# Mutational analysis of a nanobody designed against NirD

The target was NirD, the small subunit of nitrite reductase from Microbulbifer.

Target sequence: MSEVAITRAEWLQVCKRSDLVANSGVCALVGDRQIALFFLPDQEPQLYAIDNWDPIANAGVIGRGIVAEIDGELTVASPLYKQHYRLTDGQCLEEEDIKLDSFPVAFEGDDVLIQVDQ

Starting nanobody, numbered sequentially rather than by an antibody scheme: EVQLVESGGGLVQPGGSLTLSCAASGSDINGYRMAWYRQAPGKKRELVAEISLRGSTNYMDSVKGRFTISRDNAKNSVYLQMNSLRAEDTAVYYCAARNAQYPDPEFDHWGQGTLVTVSS

This is the structural model for those sequences.
Amino acid sequence: MSEVAITRAEWLQVCKRSDLVANSGVCALVGDRQIALFFLPDQEPQLYAIDNWDPIANAGVIGRGIVAEIDGELTVASPLYKQHYRLTDGQCLEEEDIKLDSFPVAFEGDDVLIQVDQ
Amino acid sequence: EVQLVESGGGLVQPGGSLTLSCAASGSDINGYRMAWYRQAPGKKRELVAEISLRGSTNYMDSVKGRFTISRDNAKNSVYLQMNSLRAEDTAVYYCAARNAQYPDPEFDHWGQGTLVTVSS
């Protein structure tokens, strides 16, 4: 066992595979963080996780957004102000200075896992 | 895409020990399920041990208590510690991986294998 304080992200279960909705977002709570999960079964990779908080709208709404492809990029359109966030890294396409946190995601059996920094 | 290279195989006497290593490159194994398989001449390839993203392990019955799978994500490597080796453990051992972003559990990345011979 390491004596060093935990500095690595752990894989945490956030929901079951059956909670995912194809081609749509669902919101998961990890500690105090709301995370928007997107399951896109026809894409590679199929899972994406970004922060649910929309700093432009000042609201936790990203998981309710509509997935869209803009100039070859998979994005989600914010439901309130319609700006687009890239699913792979959270970059806002309309505002260079705005980027949502993005998170590794995975399946383990029926579990859906996310890594978040501690 | 992940590439896997096994090492550490060799000739060992019954009751002896070996440590197999699987070095991964091309991708970080952090998000991969990892496993060891083996294949003896004339037999089907069989699962020996697997380790999940969260470190949960599963072993075939005949190796429980003798073999230990582990992963070191910082070194991008997977290990199989084999103790109390028997003649029946003679086989080519393969490292296998599956990107866990896909829900299908089937392992689809394979190394070339390393030979373990247990012989008096």

All structures and binding effects described here were computed, and would need confirmation by experiment.

(1) The first mutant combined G31I, S56R and P103T. In the starting binder, G31 in CDR1 grazed target W11, S56 in CDR2 had no stable contact, and P103 in CDR3 lay against target F107 with a backbone hydrogen bond to target R17. With these mutations applied, predicted binding was enhanced, and the mutant became the baseline. I31 packed against target W11 and R56 formed a salt bridge with target E108. T103 contacted target R17, F39 and F107 and hydrogen-bonded to target Q46, while binder Q101 gained bonds to the target backbone at Q46 and V105. Threonine offers a hydroxyl and a backbone NH that proline lacks, although any of the three mutations could have contributed.

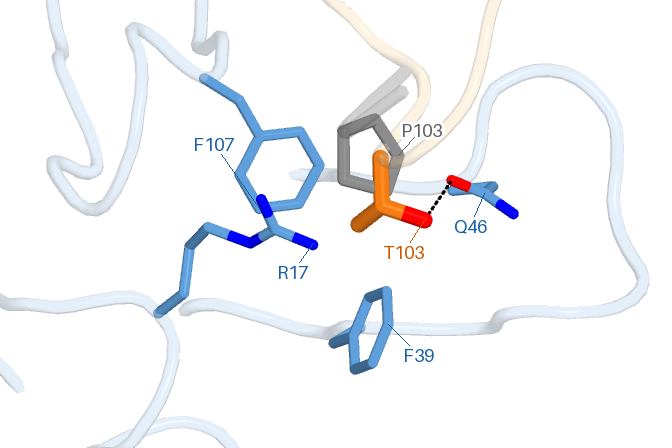
P103T beside target R17, F39, Q46 and F107, with the old side chain gray, the new one orange and target residues blue. Dashes in these pictures mark polar contacts in a single prediction; the text counts only contacts that most of the models share.

(2) Q101L and Y102E altered CDR3, where Q101 touched target P45 besides making its two hydrogen bonds, and Y102 lay along target E44, P45 and Q46, bonding to the first. The double substitution reduced predicted affinity and was discarded. L101 shifted to target W11 and P104, while E102 only brushed target E44. Lost hydrogen bonds and repulsion between the glutamates were both plausible causes.

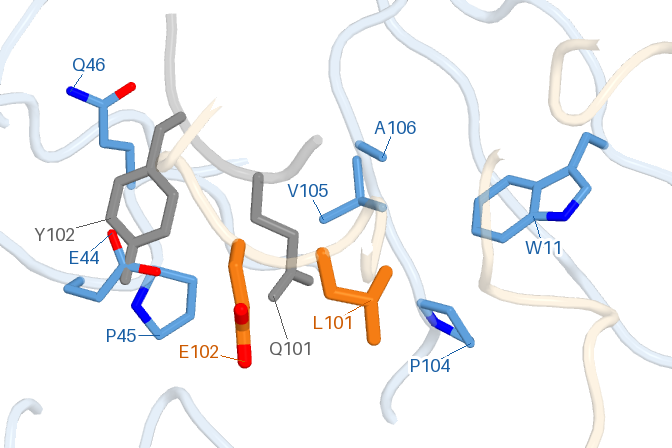
Q101L and Y102E with target W11, E44, P45, Q46, P104 and V105.

(3) L53I was paired with Y102S. Binder L53 rested on target W11 and L113 with a backbone hydrogen bond to target E108, and Y102 covered the target's E44–Q46 loop. With these mutations, the modelled association seemed to deteriorate, so the baseline stood. I53 kept the leucine's contacts, whereas S102 scarcely reached the target, suggesting that serine was too small to replace the ring.

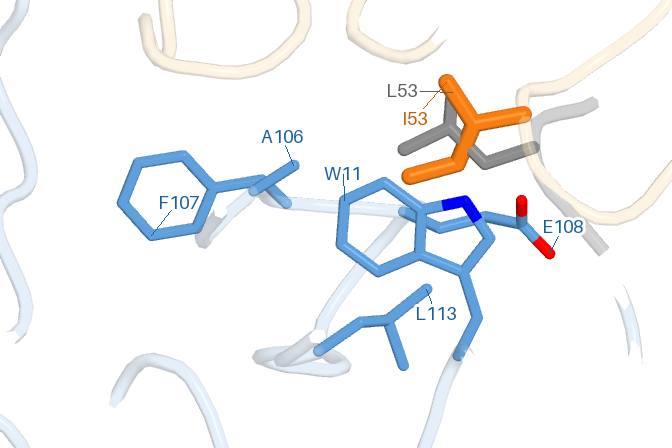
L53I with target W11, E108 and L113.

(4) S52T and T103P replaced a serine hydrogen-bonded to target E108 and a threonine engaging target R17, F39, Q46 and F107. The pair was computed to be unfavorable for binding and was not kept. T52 preserved the serine's contacts, but P103 merely leaned on target Q46, and binder Q101 lost its backbone bond to that residue. The proline probably loosened the hydrogen bonding of CDR3.

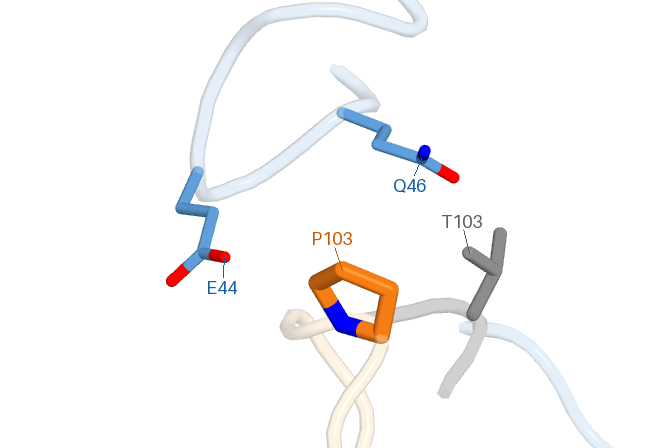
T103P near target E44 and Q46, with the old binder superimposed on the new pose.

(5) The next mutant carried N30F, R54H and R56N. Binder N30 had hydrogen-bonded to target W11 and Q115, R54 had formed salt bridges with target E108 and D111, and R56 with E108 alone. In the computational screen, the combination was predicted to weaken binding greatly, and it was dropped. F30 packed without hydrogen bonds, H54 lay on target W11 and L113 with a bond to the tryptophan's backbone, and N56 hardly met target E108. Removing both positive charges from this acidic patch was a likely cause.

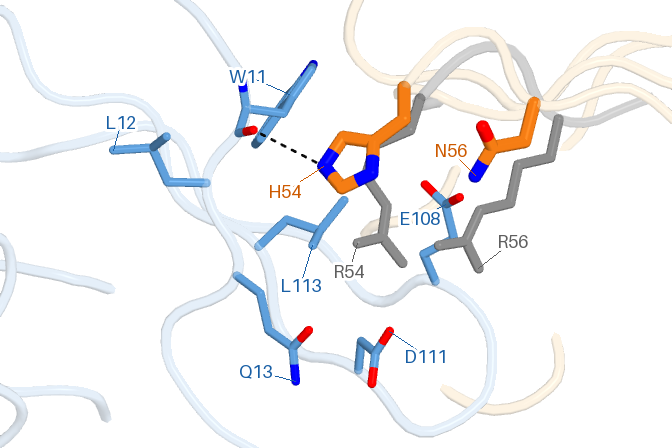
R54H and R56N with target W11, E108, D111 and L113.

(6) I31F and G55L changed an isoleucine resting on target W11 and a CDR2 glycine with no lasting contact. Carrying both, the binder was predicted to bind better than the baseline, which it replaced. F31 reached target P104 as well as W11, while L55 made no stable contact. The wider reach of the ring may have helped, but binder R56 lost its salt bridge and Q101 its bond to target V105, so the contacts did not clearly explain the gain.

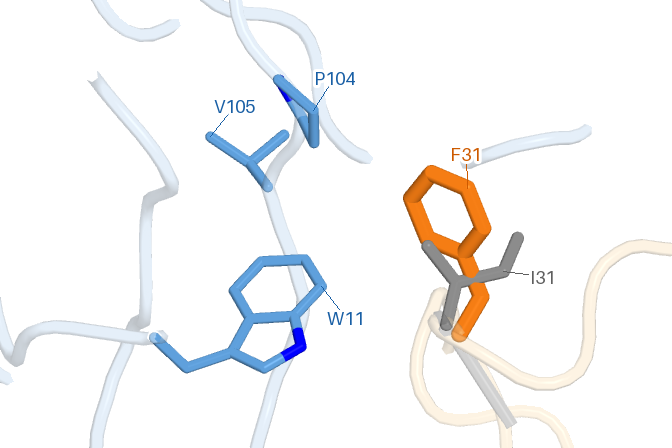
I31F with target W11, P104 and V105.

(7) R33T, at a CDR1 position without a steady partner, was combined with S52T, at the serine bonded to target E108. With both applied, predicted binding was maintained, and the baseline was retained. T33 also stayed clear of the target, T52 kept the hydrogen bond, and binder R56 regained its salt bridge. Either hydroxyl side chain apparently suited position 52.

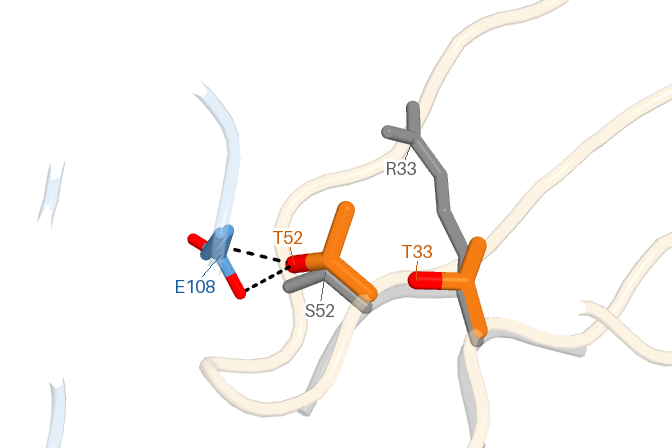
S52T and R33T with target E108.

(8) L53I, R54L and A100S were made together. L53 and R54 had both contacted target W11, E108 and L113, the arginine also pairing with target D111, and A100 had bonded backbone to backbone with target F107. The substitutions sharply reduced computed affinity and were rejected. S100 kept its bond, but I53 and L54 lost their backbone bonds to target E108, and leucine could form no salt bridges. The return of the binder's R56 salt bridge apparently could not offset these losses.

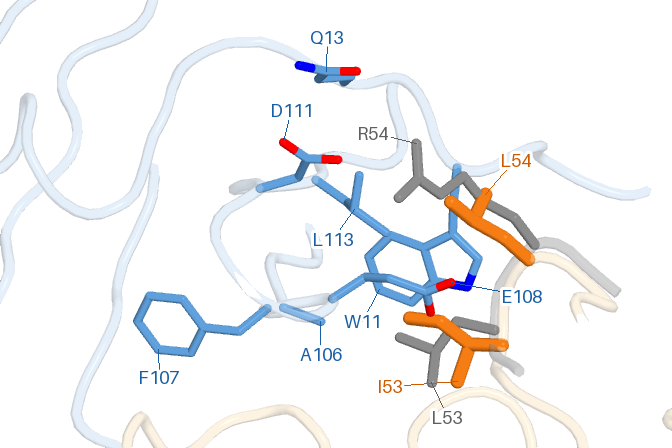
R54L and L53I with target W11, E108, D111 and L113.

(9) S52T was next paired with T57I; S52 bonded to target E108, whereas T57 had no regular contact. With this pair, the modelled association seemed to hold, and the baseline was unchanged. T52 again reproduced the serine's interactions and I57 found no partner, consistent with an undisturbed interface.

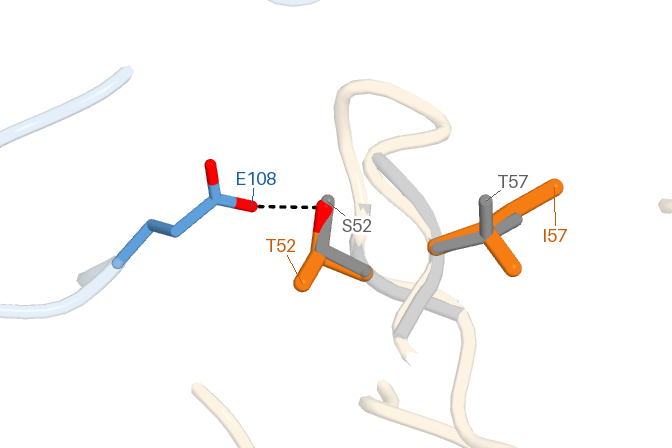
S52T and T57I with target E108.

(10) F31I removed the ring lying on target W11 and P104, and P105D replaced a CDR3 proline that had no stable contact. The combination was predicted to be favorable for binding and became the baseline. I31 touched only target W11, and D105 had no steady partner. Elsewhere, binder R56, Q101 and T103 gained polar links to target E108, V105 and R17, respectively, while N30 lost its backbone bond to target W11. Removing the proline may have let CDR3 settle better, though this mutation was not tested alone.

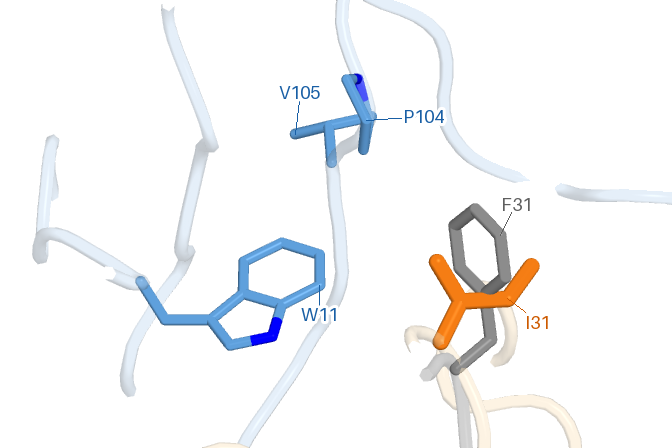
F31I with target W11, P104 and V105.

(11) I31F, S52T and T103P were applied to this baseline, in which I31 touched target W11, S52 bonded to target E108, and T103 engaged target R17, F39, Q46 and F107. The screen predicted much weaker binding, and the mutant was set aside. F31 added contact with target P104 and T52 kept its bond, but P103 made no hydrogen bonds, and binder Q101 lost those to target Q46 and V105. Since the other two mutations had been tolerated earlier, the proline was the likeliest cause.

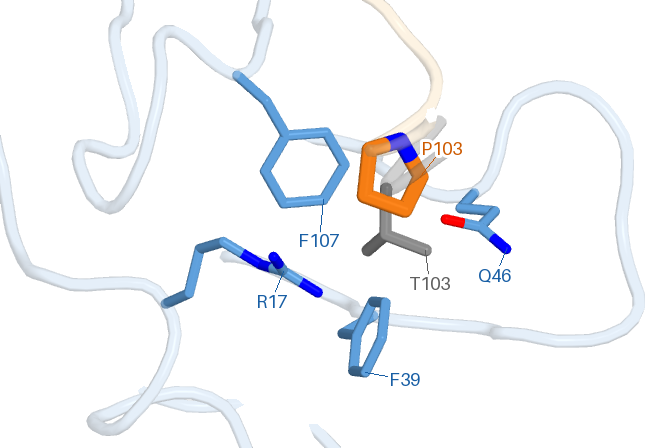
T103P with target R17, F39, Q46 and F107.

(12) S52H and Q101F put rings in place of the serine bonded to target E108 and the glutamine bonded to target Q46 and V105. Carrying them, the binder was expected to bind far worse than the baseline, which was kept. H52 still touched target E108 and F101 target P45, but all those hydrogen bonds disappeared, along with the salt bridge of binder R56. Bulk seemed a poor substitute for polar pairing.

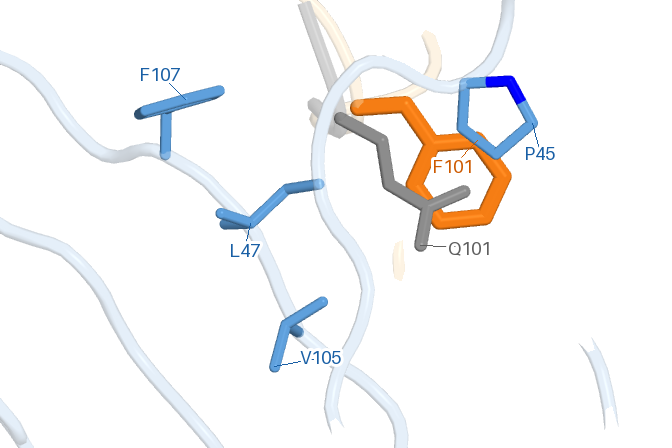
Q101F with target P45, L47, V105 and F107.

(13) Another mutant combined I31F, R33T and T103P. I31 had rested on target W11, R33 had lacked a partner, and T103 had bonded to target R17 and Q46 while touching F39 and F107. With these applied, predicted binding was reduced, and the baseline stood. F31 reached target P104 and T33 stayed free. P103 lay against target R17 and F107 without hydrogen bonds, and binder Q101 again lost both of its own, pointing once more to the proline.

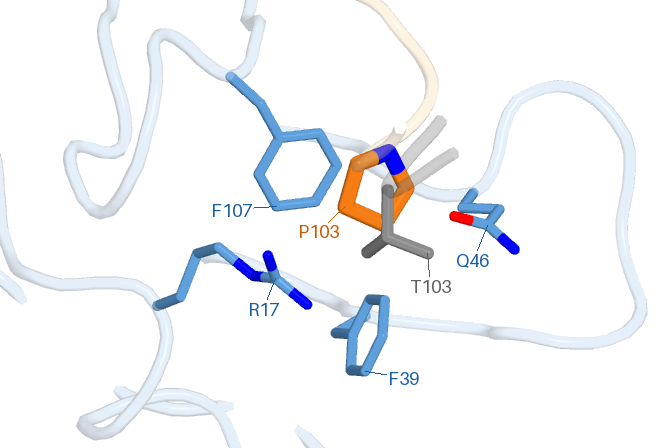
T103P among target R17, F39, Q46 and F107.

(14) Y102R and T103W replaced the tyrosine lying along target E44–Q46 and the threonine bonded to target R17 and Q46. These substitutions lowered predicted affinity and were not carried forward. R102 gained a salt bridge with target E44 but left P45. W103 kept a backbone bond to target Q46, yet lost the threonine's other hydrogen bonds and its contact with target F39. The new charge pair apparently did not compensate for a poorer fit.

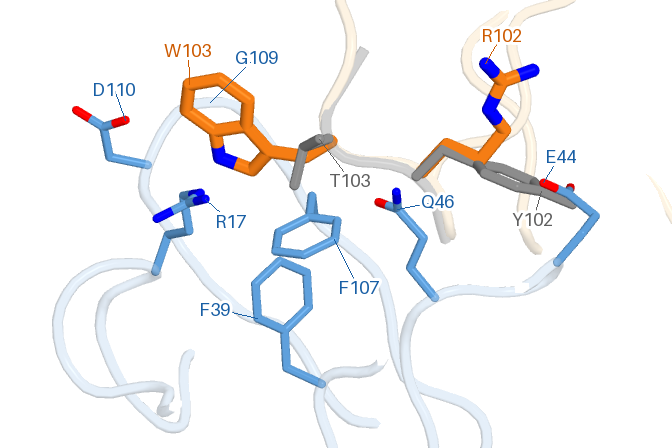
T103W and Y102R with target R17, F39, E44, Q46 and F107.

(15) N30T, S52R and R54K changed three polar residues: N30 bonded to target W11 and Q115, S52 to target E108, and R54 to target E108 and D111. With these mutations, the modelled association seemed to deteriorate severely, and none was kept. All three new residues made only packing contacts, and binder R56 lost its salt bridge. Positive charge alone therefore seemed insufficient at the acidic patch, where side-chain size and hydrogen-bond geometry probably also mattered.

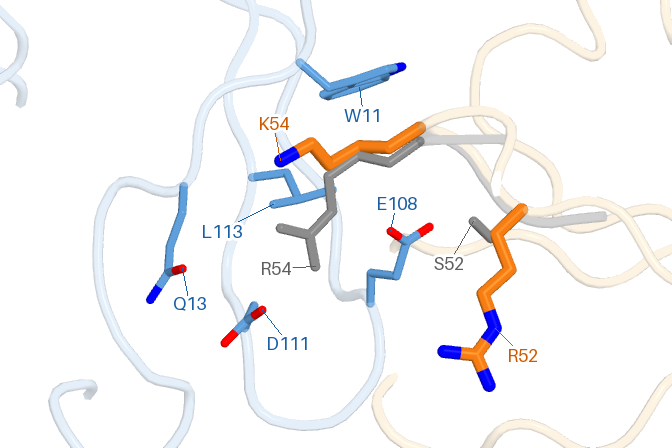
R54K and S52R with target W11, E108, D111 and L113.

(16) L53M, A100K and T103G altered the leucine on target W11 and L113, the alanine paired with the backbone of target F107, and the threonine bonded to target R17 and Q46. The set was computed to be highly unfavorable for binding and was discarded. No reliable pose was obtained, so the loss could not be traced to particular contacts.

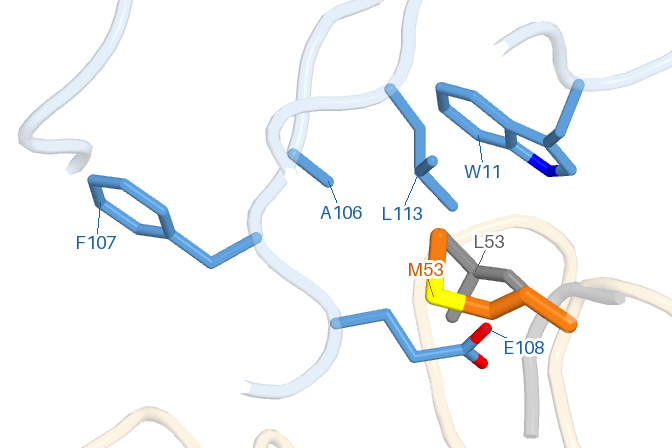
L53M with target W11, E108 and L113.

(17) N30F and Y102V replaced the asparagine bonded to target W11 and Q115 and the tyrosine covering target E44–Q46. In the screen, they were predicted to weaken binding, leaving the baseline in place. F30 packed against target W11, P104 and Q115 but hydrogen-bonded only through its backbone. V102 missed target P45, and binder T103 lost its bond to target R17 and its contact with F39. Either the missing amide or the smaller residue at 102 could have been responsible.

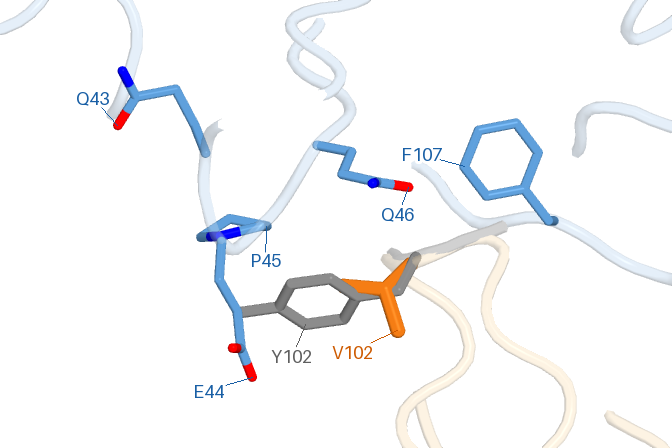
Y102V with target E44, P45, Q46 and F107.

(18) L53V and A100K shortened the leucine contacting target W11, E108 and L113 and lengthened the alanine bonded to target F107. Carrying both, the binder was predicted to bind far worse than the baseline and was dropped. K100 retained the backbone bond, but V53 touched only target W11, and both it and binder R54 lost backbone bonds to target E108. Valine may have seated CDR2 poorly, although a penalty from the lysine could not be excluded.

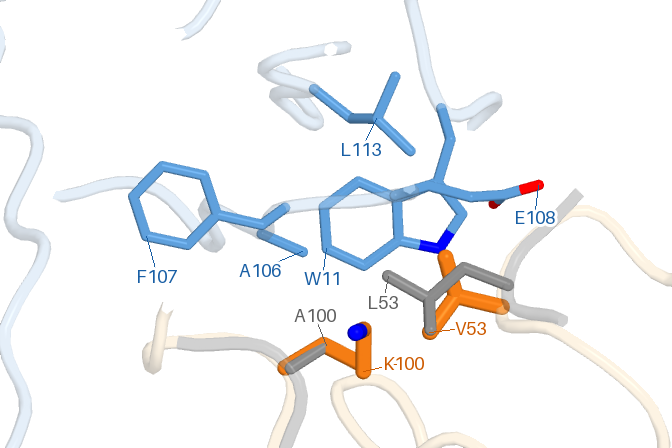
L53V and A100K with target W11, F107, E108 and L113.

(19) L53I and Q101Y changed the same leucine, on target W11, E108 and L113, and the glutamine linked to target P45, Q46 and V105. The substitutions greatly reduced computed affinity and were rejected. I53 kept its packing but lost the backbone bond to target E108. Y101 touched target P45 and V105 without hydrogen bonds, and binder Y102 and T103 also lost contacts, suggesting that both loops were disturbed.

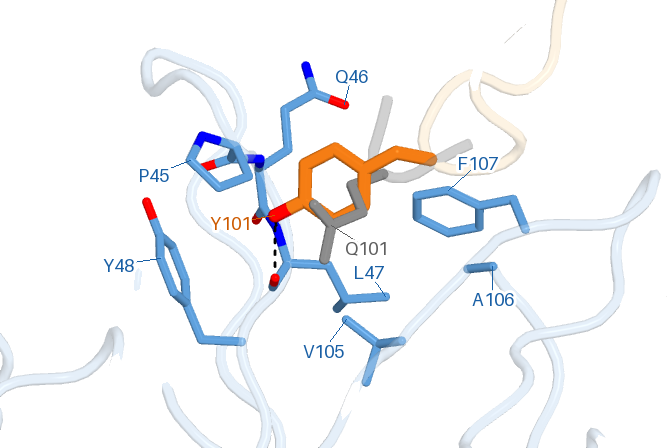
Q101Y with target P45, Q46, V105 and F107.

The best design overall was mutant 10, which differed from the start by G31I, G55L, S56R, P103T and P105D. It was predicted to bind far better than the starting nanobody, and its interface was modelled with confidence.

Final sequence: EVQLVESGGGLVQPGGSLTLSCAASGSDINIYRMAWYRQAPGKKRELVAEISLRLRTNYMDSVKGRFTISRDNAKNSVYLQMNSLRAEDTAVYYCAARNAQYTDDEFDHWGQGTLVTVSS

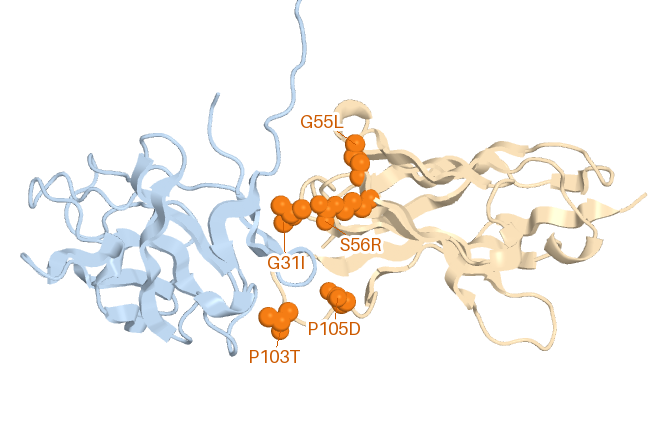
The final complex, with the target pale blue, the binder pale orange and side chains that differ from the start as orange spheres.

The predictions favored a binder that engaged three parts of NirD. At the acidic target residues E108 and D111, they favored arginines at binder positions 54 and 56, with a small hydroxyl side chain, serine or threonine, at 52. Around target W11 and L113, they favored a hydrogen-bonding asparagine at binder position 30, a hydrophobic isoleucine or phenylalanine at 31, and leucine at 53. Along target E44–Q46 and V105–F107, they favored a CDR3 with a small A100 pairing through its backbone, a hydrogen-bonding Q101, an aromatic Y102, and T103 bonded to target R17 and Q46. Binder L55 and D105 arrived in improved mutants without steady contacts, so any benefit from them was presumably indirect.

The predictions disfavored mutants with proline at binder position 103, bulky residues at 52, β-branched residues at 53, hydrophobic or aromatic residues at 101, or any tested replacement of N30, R54 or Y102. Because mutations were always made in combination, these preferences remained inferences, but trading the interface's hydrogen bonds and salt bridges for added bulk or charge generally lowered predicted binding.